# Side-chain changes in a nanobody against a fungal ribosomal protein/NADH dehydrogenase domain

Target sequence: MSWKSLLSKNIKELRIQLSPAQTSAPGSNGIRDFILSNYKSIKAANPHLPVLIREAPGTEARAIARYAFGAERIISLENLTAAQVETQFKLLAETKPSSSEL

Starting nanobody: QLQLVESGGGLVQPGGSLRLSCEASGFAVRTNPVYWYRQAPGKQRELVAFITGEGFRNYADSVKGRFTISRDNAKNTVYLQMNSLRPEDTAIYYCAKDEIVGGELVEYWGKGTPVTVSS

The two are predicted to dock like this:
């Protein structure tokens, strides 16, 4: 998808956090389904962007975009469907950090 | 030259187990995502599981709890442990790797290893 290649335009590192147990943490089901469907194409469109996926028990689903100079943007993915997760990543890819965020 | 060679397929009874191997050359499995797909007769290939360079593993719903992906970095090999096999798992299993070459997605596939689960 065209928005996927925009991820590395400003983002230096993308971290995704979620719970490991699919049945005991349904709030992570959407991001897990999104990763299943989209990880390959995101890596293909951004071969040099670190996309770090970490599971931890009890972790709410979220993504952390790191920009230049240590600035970060954090988005919640908890309880979103895979389609809603895609919308959040598209928005993240298409929205530049403000100078106050840098 | 990038190559992927699958092995370990065969004929098993329902409930049985197989371990598939994907021996890679031309890239390191330690730092590159590797994917397992399968293709049943008359159907499109479907993603079964993948492992990322940092070790995150993900599975299609149809195989969760029964299949386990793993790797041996010293042998540059990715494995698919398949337990509790069902007739629906009958397919040719492929490992795959992709990358951007000259601005285009290039997919590298093995020749596949056939798995038949027969009752």
């Amino acid at each position: 998808m065209s928005w996927k290649s925009l991820l590395s335009k400003n983002i230096k590192e993308l971290r995704i956090q979620l719970s490991p147990a699919q049945t005991s943490a349904p709030g992570s089901n959407g991001i897990r389904d999104f990763i299943l469907s989209n990880y390959k194409s995101i890596k293909a469109a951004n071969p040099h962007l670190p996309v770090l996926i970490r599971e931890a028990p009890g972790t709410e689903a979220r993504a952390i975009a790191r920009y230049a100079f240590g600035a970060e943007r954090i988005i919640s993915l908890e309880n979103l469907t895979a389609a809603q997760v895609e919308t959040q990543f598209k928005l993240l890819a298409e929205t530049k950090p403000s100078s106050s965020e840098l | 030259q990038l190559q992927l060679v699958e092995s370990g397929g065969g004929l098993v009874q329902p409930g049985g187990s197989l371990r598939l191997s994907c021996e890679a050359s031309g890239f390191a499995v330690r730092t590159n995502p590797v994917y397992w797909y399968r293709q049943a007769p008359g159907k499109q290939r479907e993603l079964v599981a993948f492992i990322t360079g940092e070790g995150f593993r993900n599975y299609a719903d149809s195989v969760k709890g029964r299949f386990t992906i793993s790797r041996d970095n010293a042998k540059n090999t990715v494995y698919l442990q398949m337990n509790s096999l069902r007739p629906e798992d009958t397919a040719i299993y492929y490992c795959a790797k992709d990358e951007i070459v000259g601005g285009e997605l290039v997919e590298y596939w093995g020749k596949g290893t056939p798995v038949t689960v027969s009752s």

The target is a ribosomal protein/NADH dehydrogenase domain-containing protein from Fungi incertae sedis. The site spans helical residues from R32 to A44, a loop carrying P47 and H48, and strand residues L18 and V51 to E55. The 119-residue nanobody is numbered sequentially, without an antibody numbering scheme. All structures and binding changes here are computational predictions, not observations.

## Round 1: E54->M

The binder's E54, in CDR2, rests against the target's L52. What happens when uncharged methionine takes its place?

The variant is predicted to bind far more weakly than the start, which remains the running best. The model finds no reliable pose, so contacts cannot explain the loss.

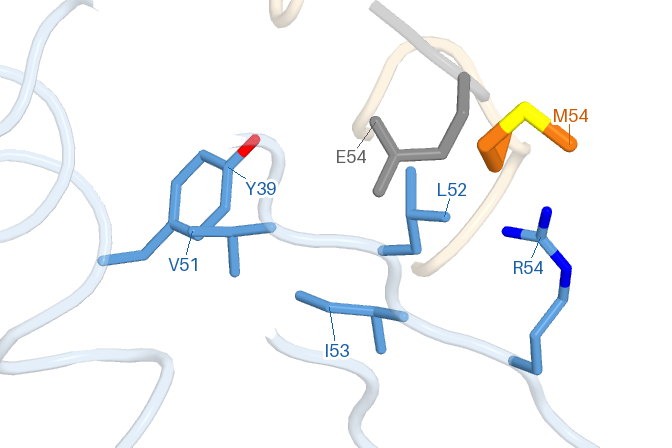
E54->M near the target's Y39 and V51 to R54, with the old side chain gray, the new one orange and target residues blue. In every panel, a dashed line is a polar contact in that particular model; the text goes by what most predictions agree on, which may be fewer bonds.

## Round 2: D98->S

In CDR3, D98 lies against the target's K40. How does a small, neutral serine compare?

Predicted affinity is about the same, and D98 stays. Serine only grazes K40. This acid may be dispensable because the binder's E107 already forms a salt bridge with that lysine.

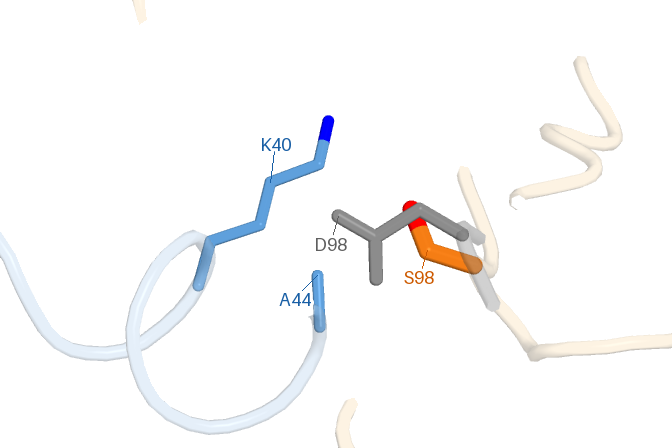
D98->S beside the target's K40 and A44.

## Round 3: L105->T

L105 in CDR3 leans on the target's A44. What does the shorter, hydroxyl-bearing threonine do?

Predicted affinity is much higher, and this becomes the running best. T105 keeps the contact with A44 and adds a hydrogen bond to its backbone, which a leucine side chain cannot make.

Elsewhere, the binder's Y35 gains contact with the target's Y39, and its K64 forms a salt bridge with the target's D33. The binder's Y37 trades its hydrogen bond to K40 for packing, and I100 leaves A44. The gain may reflect both the new bond and this wider resettling.

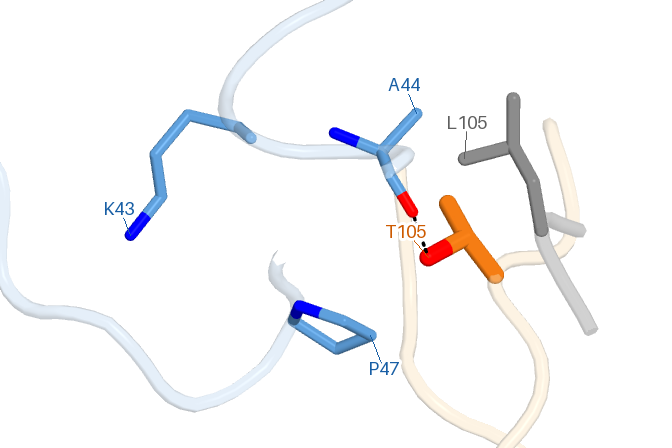
L105->T by the target's K43, A44 and P47, with the old binder laid onto the new pose.

## Round 4: F50->Y

F50 in CDR2 sits against the target's I35, L36 and Y39. What follows from adding a hydroxyl to its ring?

The change is expected to hurt badly and is dropped. No dependable pose emerges. Possibly this largely nonpolar patch offers the hydroxyl neither room nor a partner.

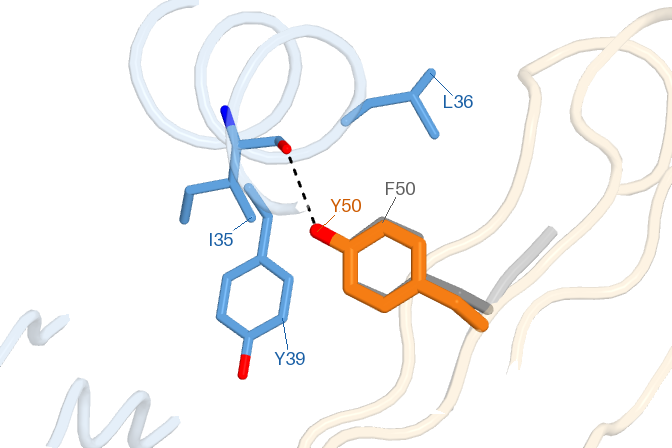
F50->Y with the target's I35, L36 and Y39.

## Round 5: N58->L

N58 in CDR2 hydrogen-bonds to the backbone of the target's R32 and touches L36. How does leucine, similar in size but nonpolar, fare?

It is predicted to bind more weakly, so N58 stays. Leucine contacts R32, I35 and L36, but the hydrogen bond is gone, as is the salt bridge from the binder's K64 to D33. Broader packing apparently does not ensure a better fit.

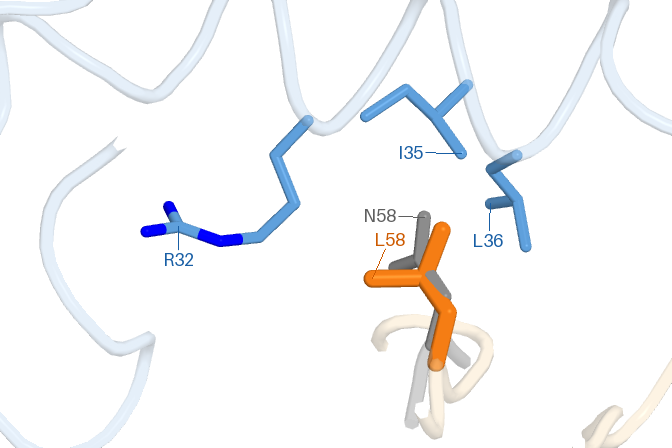
N58->L with the target's R32, I35 and L36.

## Round 6: G103->D

G103 in CDR3 just brushes the target's P47. What comes of giving it an acidic side chain?

The design is predicted to bind more tightly, and D103 joins T105 in the running best. Aspartate makes only glancing contact with P47 and H48. A polar attraction to the histidine is plausible, though such light contact does not establish it.

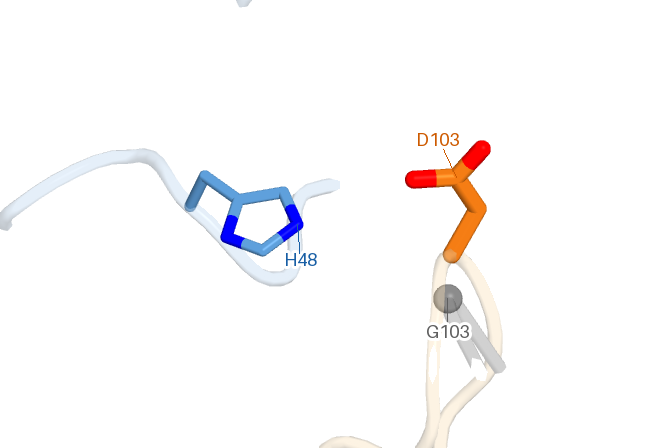
G103->D near the target's H48.

## Round 7: F50->L

The binder's F50 covers the target's I35, L36 and Y39. What if it stays hydrophobic but loses its ring?

Predicted affinity is far lower, and F50 is retained. Leucine scarcely reaches I35, while the binder's framework residue L47 picks up contact with L36. Together with the tyrosine result, this suggests that the patch needs both the reach of phenylalanine and its nonpolar tip.

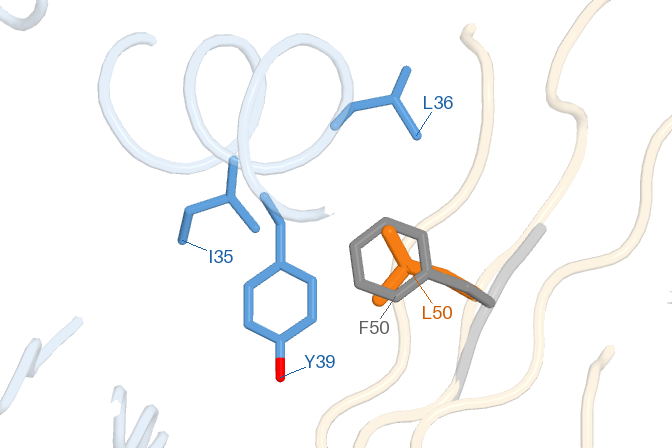
F50->L with the target's I35, L36 and Y39.

## Round 8: T52->F

T52 in CDR2 touches the target's Y39. How does an aromatic ring do beside that tyrosine?

By the model, the variant is much less likely to bind, and it is set aside. It cannot be placed with confidence. Crowding is one possibility, since the binder's P33, Y35 and F50 already surround Y39.

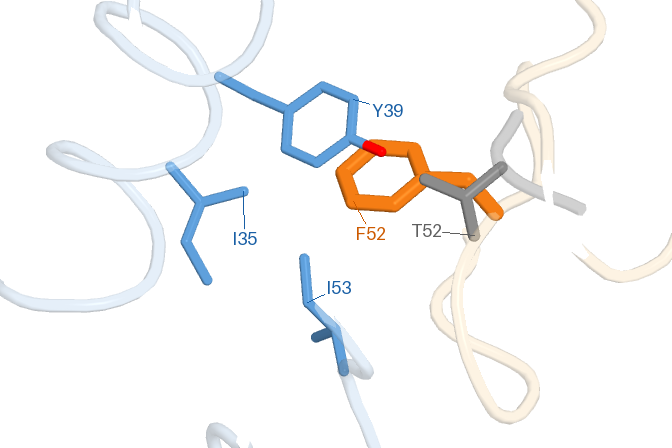
T52->F near the target's I35, Y39 and I53.

## Round 9: N58->L

The binder's N58 still bonds to the backbone of the target's R32 and touches L36. What does leucine do now that D103 is present?

This time predicted affinity is far lower than for the running best, which stands. Leucine again meets R32, I35 and L36, and the binder's F50 loses contact with L36. It may be intruding on the surface that F50 uses.

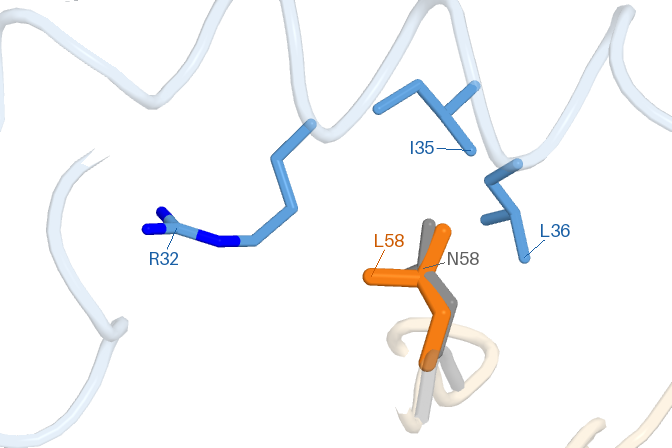
N58->L beside the target's R32, I35 and L36.

## Round 10: E54->M

In the running best, E54 lies along the target's L52 and I53 and hydrogen-bonds to the I53 backbone. How does methionine fare in this setting?

Again it is expected to hurt greatly and is not kept. There is no trustworthy pose to inspect, but methionine would be a poor substitute for a carboxylate bonding to a strand's backbone.

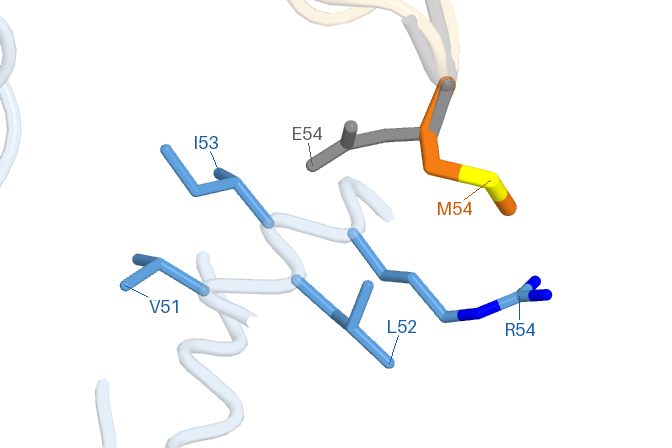
E54->M along the target's V51 to R54.

## Round 11: E54->W

What if the same glutamate, with its contacts to the target's L52 and I53, becomes a large aromatic tryptophan?

Binding is predicted to be far weaker, so E54 stays. The model again settles on no convincing pose. Both hydrophobic replacements suggest that this position prefers a polar end group, despite the nonpolar side chains nearby.

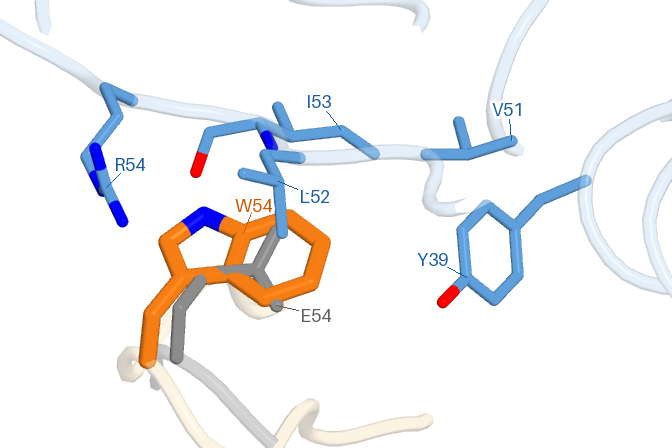
E54->W by the target's Y39 and V51 to R54, with the variant laid onto the earlier design's pose.

## Round 12: D103->L

The binder's D103 lightly touches the target's P47 and H48. What is the effect of leucine here?

Predicted affinity is lower, and D103 remains. Leucine makes no lasting contact with the target, which suggests that aspartate contributes through its polarity more than its bulk.

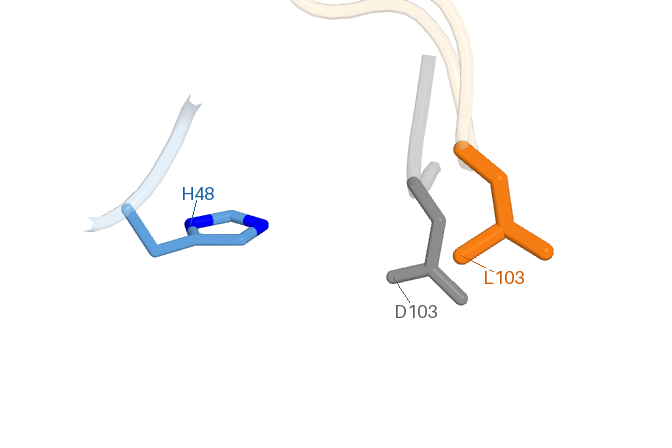
D103->L near the target's H48.

## Round 13: F56->R/D103->L

F56 in CDR2 nestles among the target's L18, I35, I53 and E55, while D103 skims P47 and H48. What happens with arginine at 56 and leucine at 103?

The pair is predicted to bind much more weakly and is discarded. The nanobody adopts a different pose, with R56 forming a salt bridge to the target's E86, and L103 touching R54 and bonding backbone to backbone with I53.

Losing the ring from a hydrophobic patch probably adds to the cost of D103->L, though F56->R is not tested alone. New contacts in a displaced pose need not mean progress.

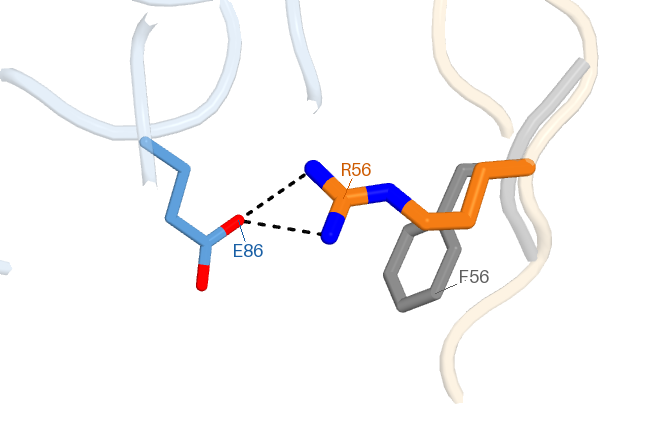
F56->R with the target's E86, the old binder laid onto the new pose.

## Round 14: N58->Q

The binder's N58 reaches the backbone of the target's R32 and rests on L36. What if its side chain is one carbon longer?

The model rates this variant less likely to bind, and the running best holds. Glutamine keeps both interactions, so the contacts do not explain the drop. The extra length may be awkward to accommodate.

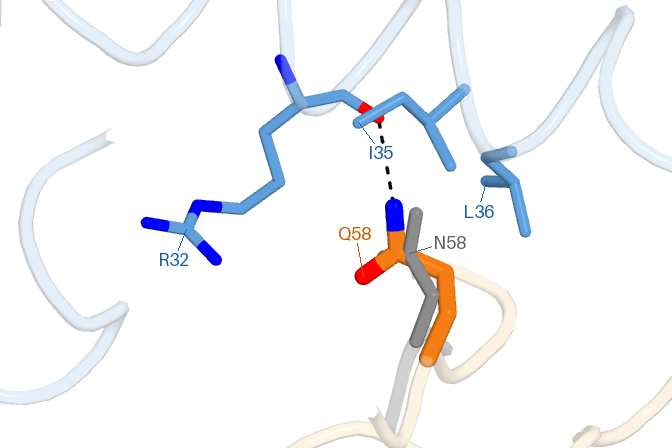
N58->Q with the target's R32, I35 and L36.

## Round 15: I100->L

I100 in CDR3 sits on the target's P47. How does its isomer leucine compare?

Predicted binding is essentially unchanged, and I100 stays. Leucine touches H48 as well as P47, but the position seems indifferent to where the side chain branches.

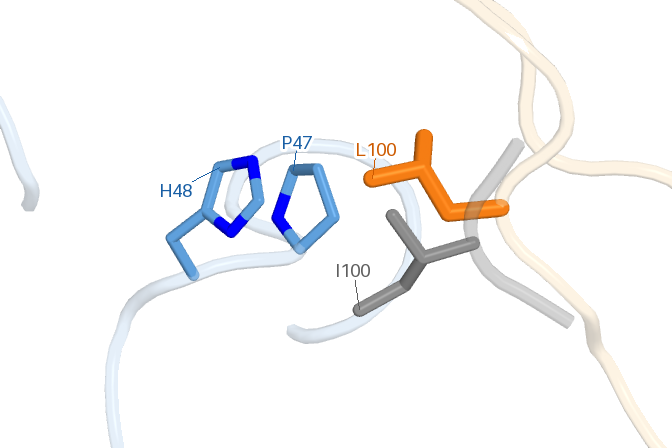
I100->L with the target's P47 and H48.

## Round 16: R57->L/D103->E

R57 in CDR2 grazes the target's R32, and D103 grazes P47 and H48. What results from removing the first charge and extending the second?

Together the changes are expected to hurt, and neither is kept. L57 still brushes R32, while E103 brushes only P47. Losing H48 would fit a preference for aspartate at 103, but the two effects cannot be separated.

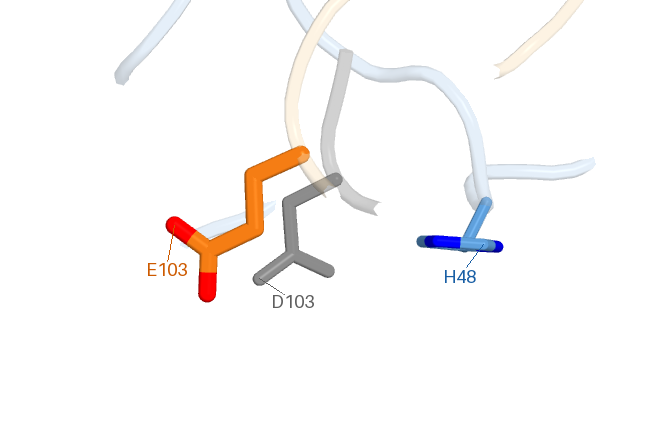
D103->E near the target's H48.

## Round 17: E54->R/I100->V

The binder's E54 contacts the target's L52 and bonds to the I53 backbone, and I100 rests on P47. What happens with a reversed charge at 54 and a smaller side chain at 100?

Predicted affinity is lower, leaving the running best in place. V100 still meets P47, whereas R54 keeps only L52. The lost hold on I53 is the likelier cause, perhaps along with repulsion from the target's own R54, though neither change is isolated.

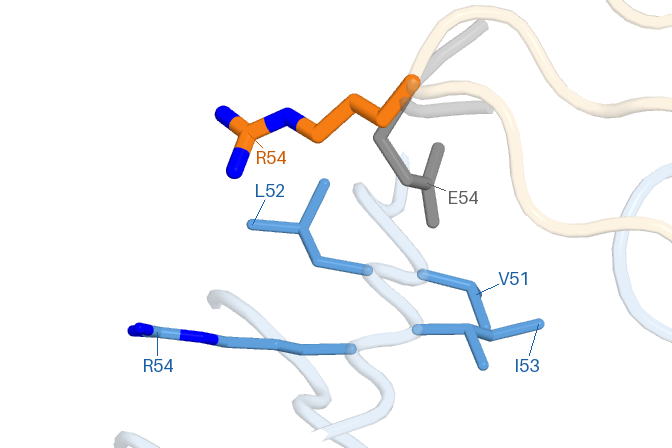
E54->R along the target's V51 to R54.

## Round 18: P33->F/G102->Q

P33 in CDR1 lies against the target's Y39, and G102 in CDR3 just reaches H48. How do larger residues at both positions fare?

The variant is far less likely to bind, by the model, and is dropped. Without a reliable pose, the cause stays open. Phenylalanine might crowd Y39, and replacing either proline or glycine can reshape a loop.

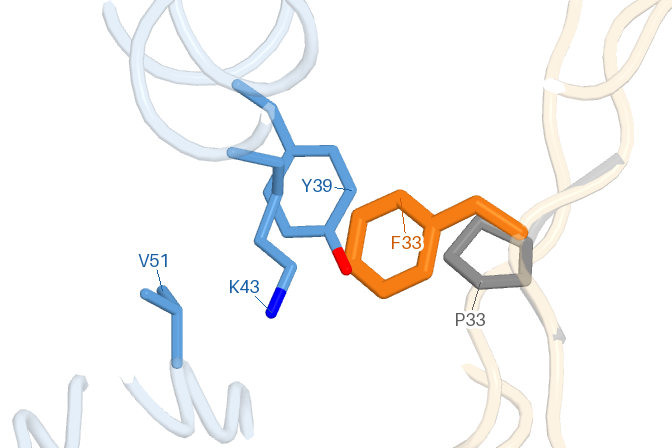
P33->F by the target's Y39, K43 and V51, with the variant laid onto the earlier design's pose.

## Round 19: N58->S/I100->V

The binder's N58 bonds to the backbone of the target's R32 and touches L36, while I100 sits on P47. What if both are shortened?

The design is predicted to bind more tightly and becomes the running best. S58 gives up the hydrogen bond and only skims L36, and V100 keeps P47, so these contacts do not explain the gain. The bond to R32 appears dispensable. A preference for a small residue at 58 would fit the leucine and glutamine results, but the credit belongs to the pair.

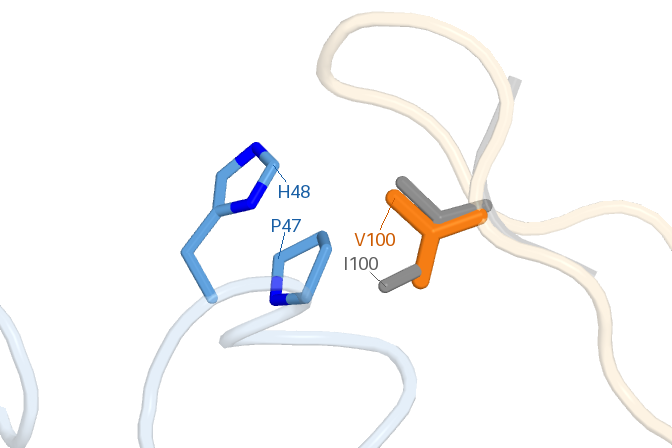
I100->V with the target's P47 and H48.

## The best design of the series

The top-ranked design carries N58->S/I100->V/G103->D/L105->T. It is predicted to bind far more tightly than the start, with a confidently modelled interface.

Final sequence: QLQLVESGGGLVQPGGSLRLSCEASGFAVRTNPVYWYRQAPGKQRELVAFITGEGFRSYADSVKGRFTISRDNAKNTVYLQMNSLRPEDTAIYYCAKDEVVGDETVEYWGKGTPVTVSS

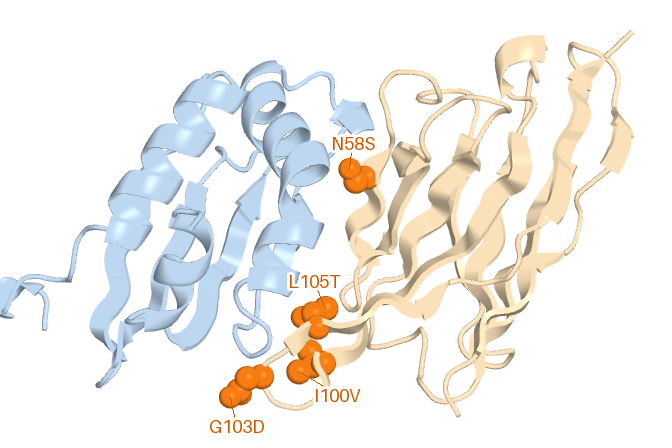
The whole final complex, with the target pale blue, the binder pale orange and side chains that differ from the start as orange spheres.

## What this target wants from a binder

The predictions favor a hydrophobic center built from two CDR2 phenylalanines: F50 on the target's I35, L36 and Y39, and F56 among L18, I35, I53 and E55. Compact P33 and T52, along with Y35, complete the binder's packing around Y39.

Around this center they favor polar groups that reach the target's backbone, with glutamate at 54 for I53 and threonine at 105 for A44. In the final model, the binder's D103 and the backbone of G102 hydrogen-bond to the target's H48. Salt bridges join the binder's K64 to D33 and its D98 and E107 to K40, although serine at 98 is tolerated in the starting design. An aliphatic residue at 100 suits the target's P47, and the best design pairs valine there with a small serine at 58.

The predictions argue against tyrosine or leucine at 50, a bulky ring at 52, hydrophobic residues at 54, leucine or glutamine at 58, and leucine at 103. Arginine at 54 or 56 and enlargement at 33 and 102 also look unfavorable, though that evidence comes only from paired changes.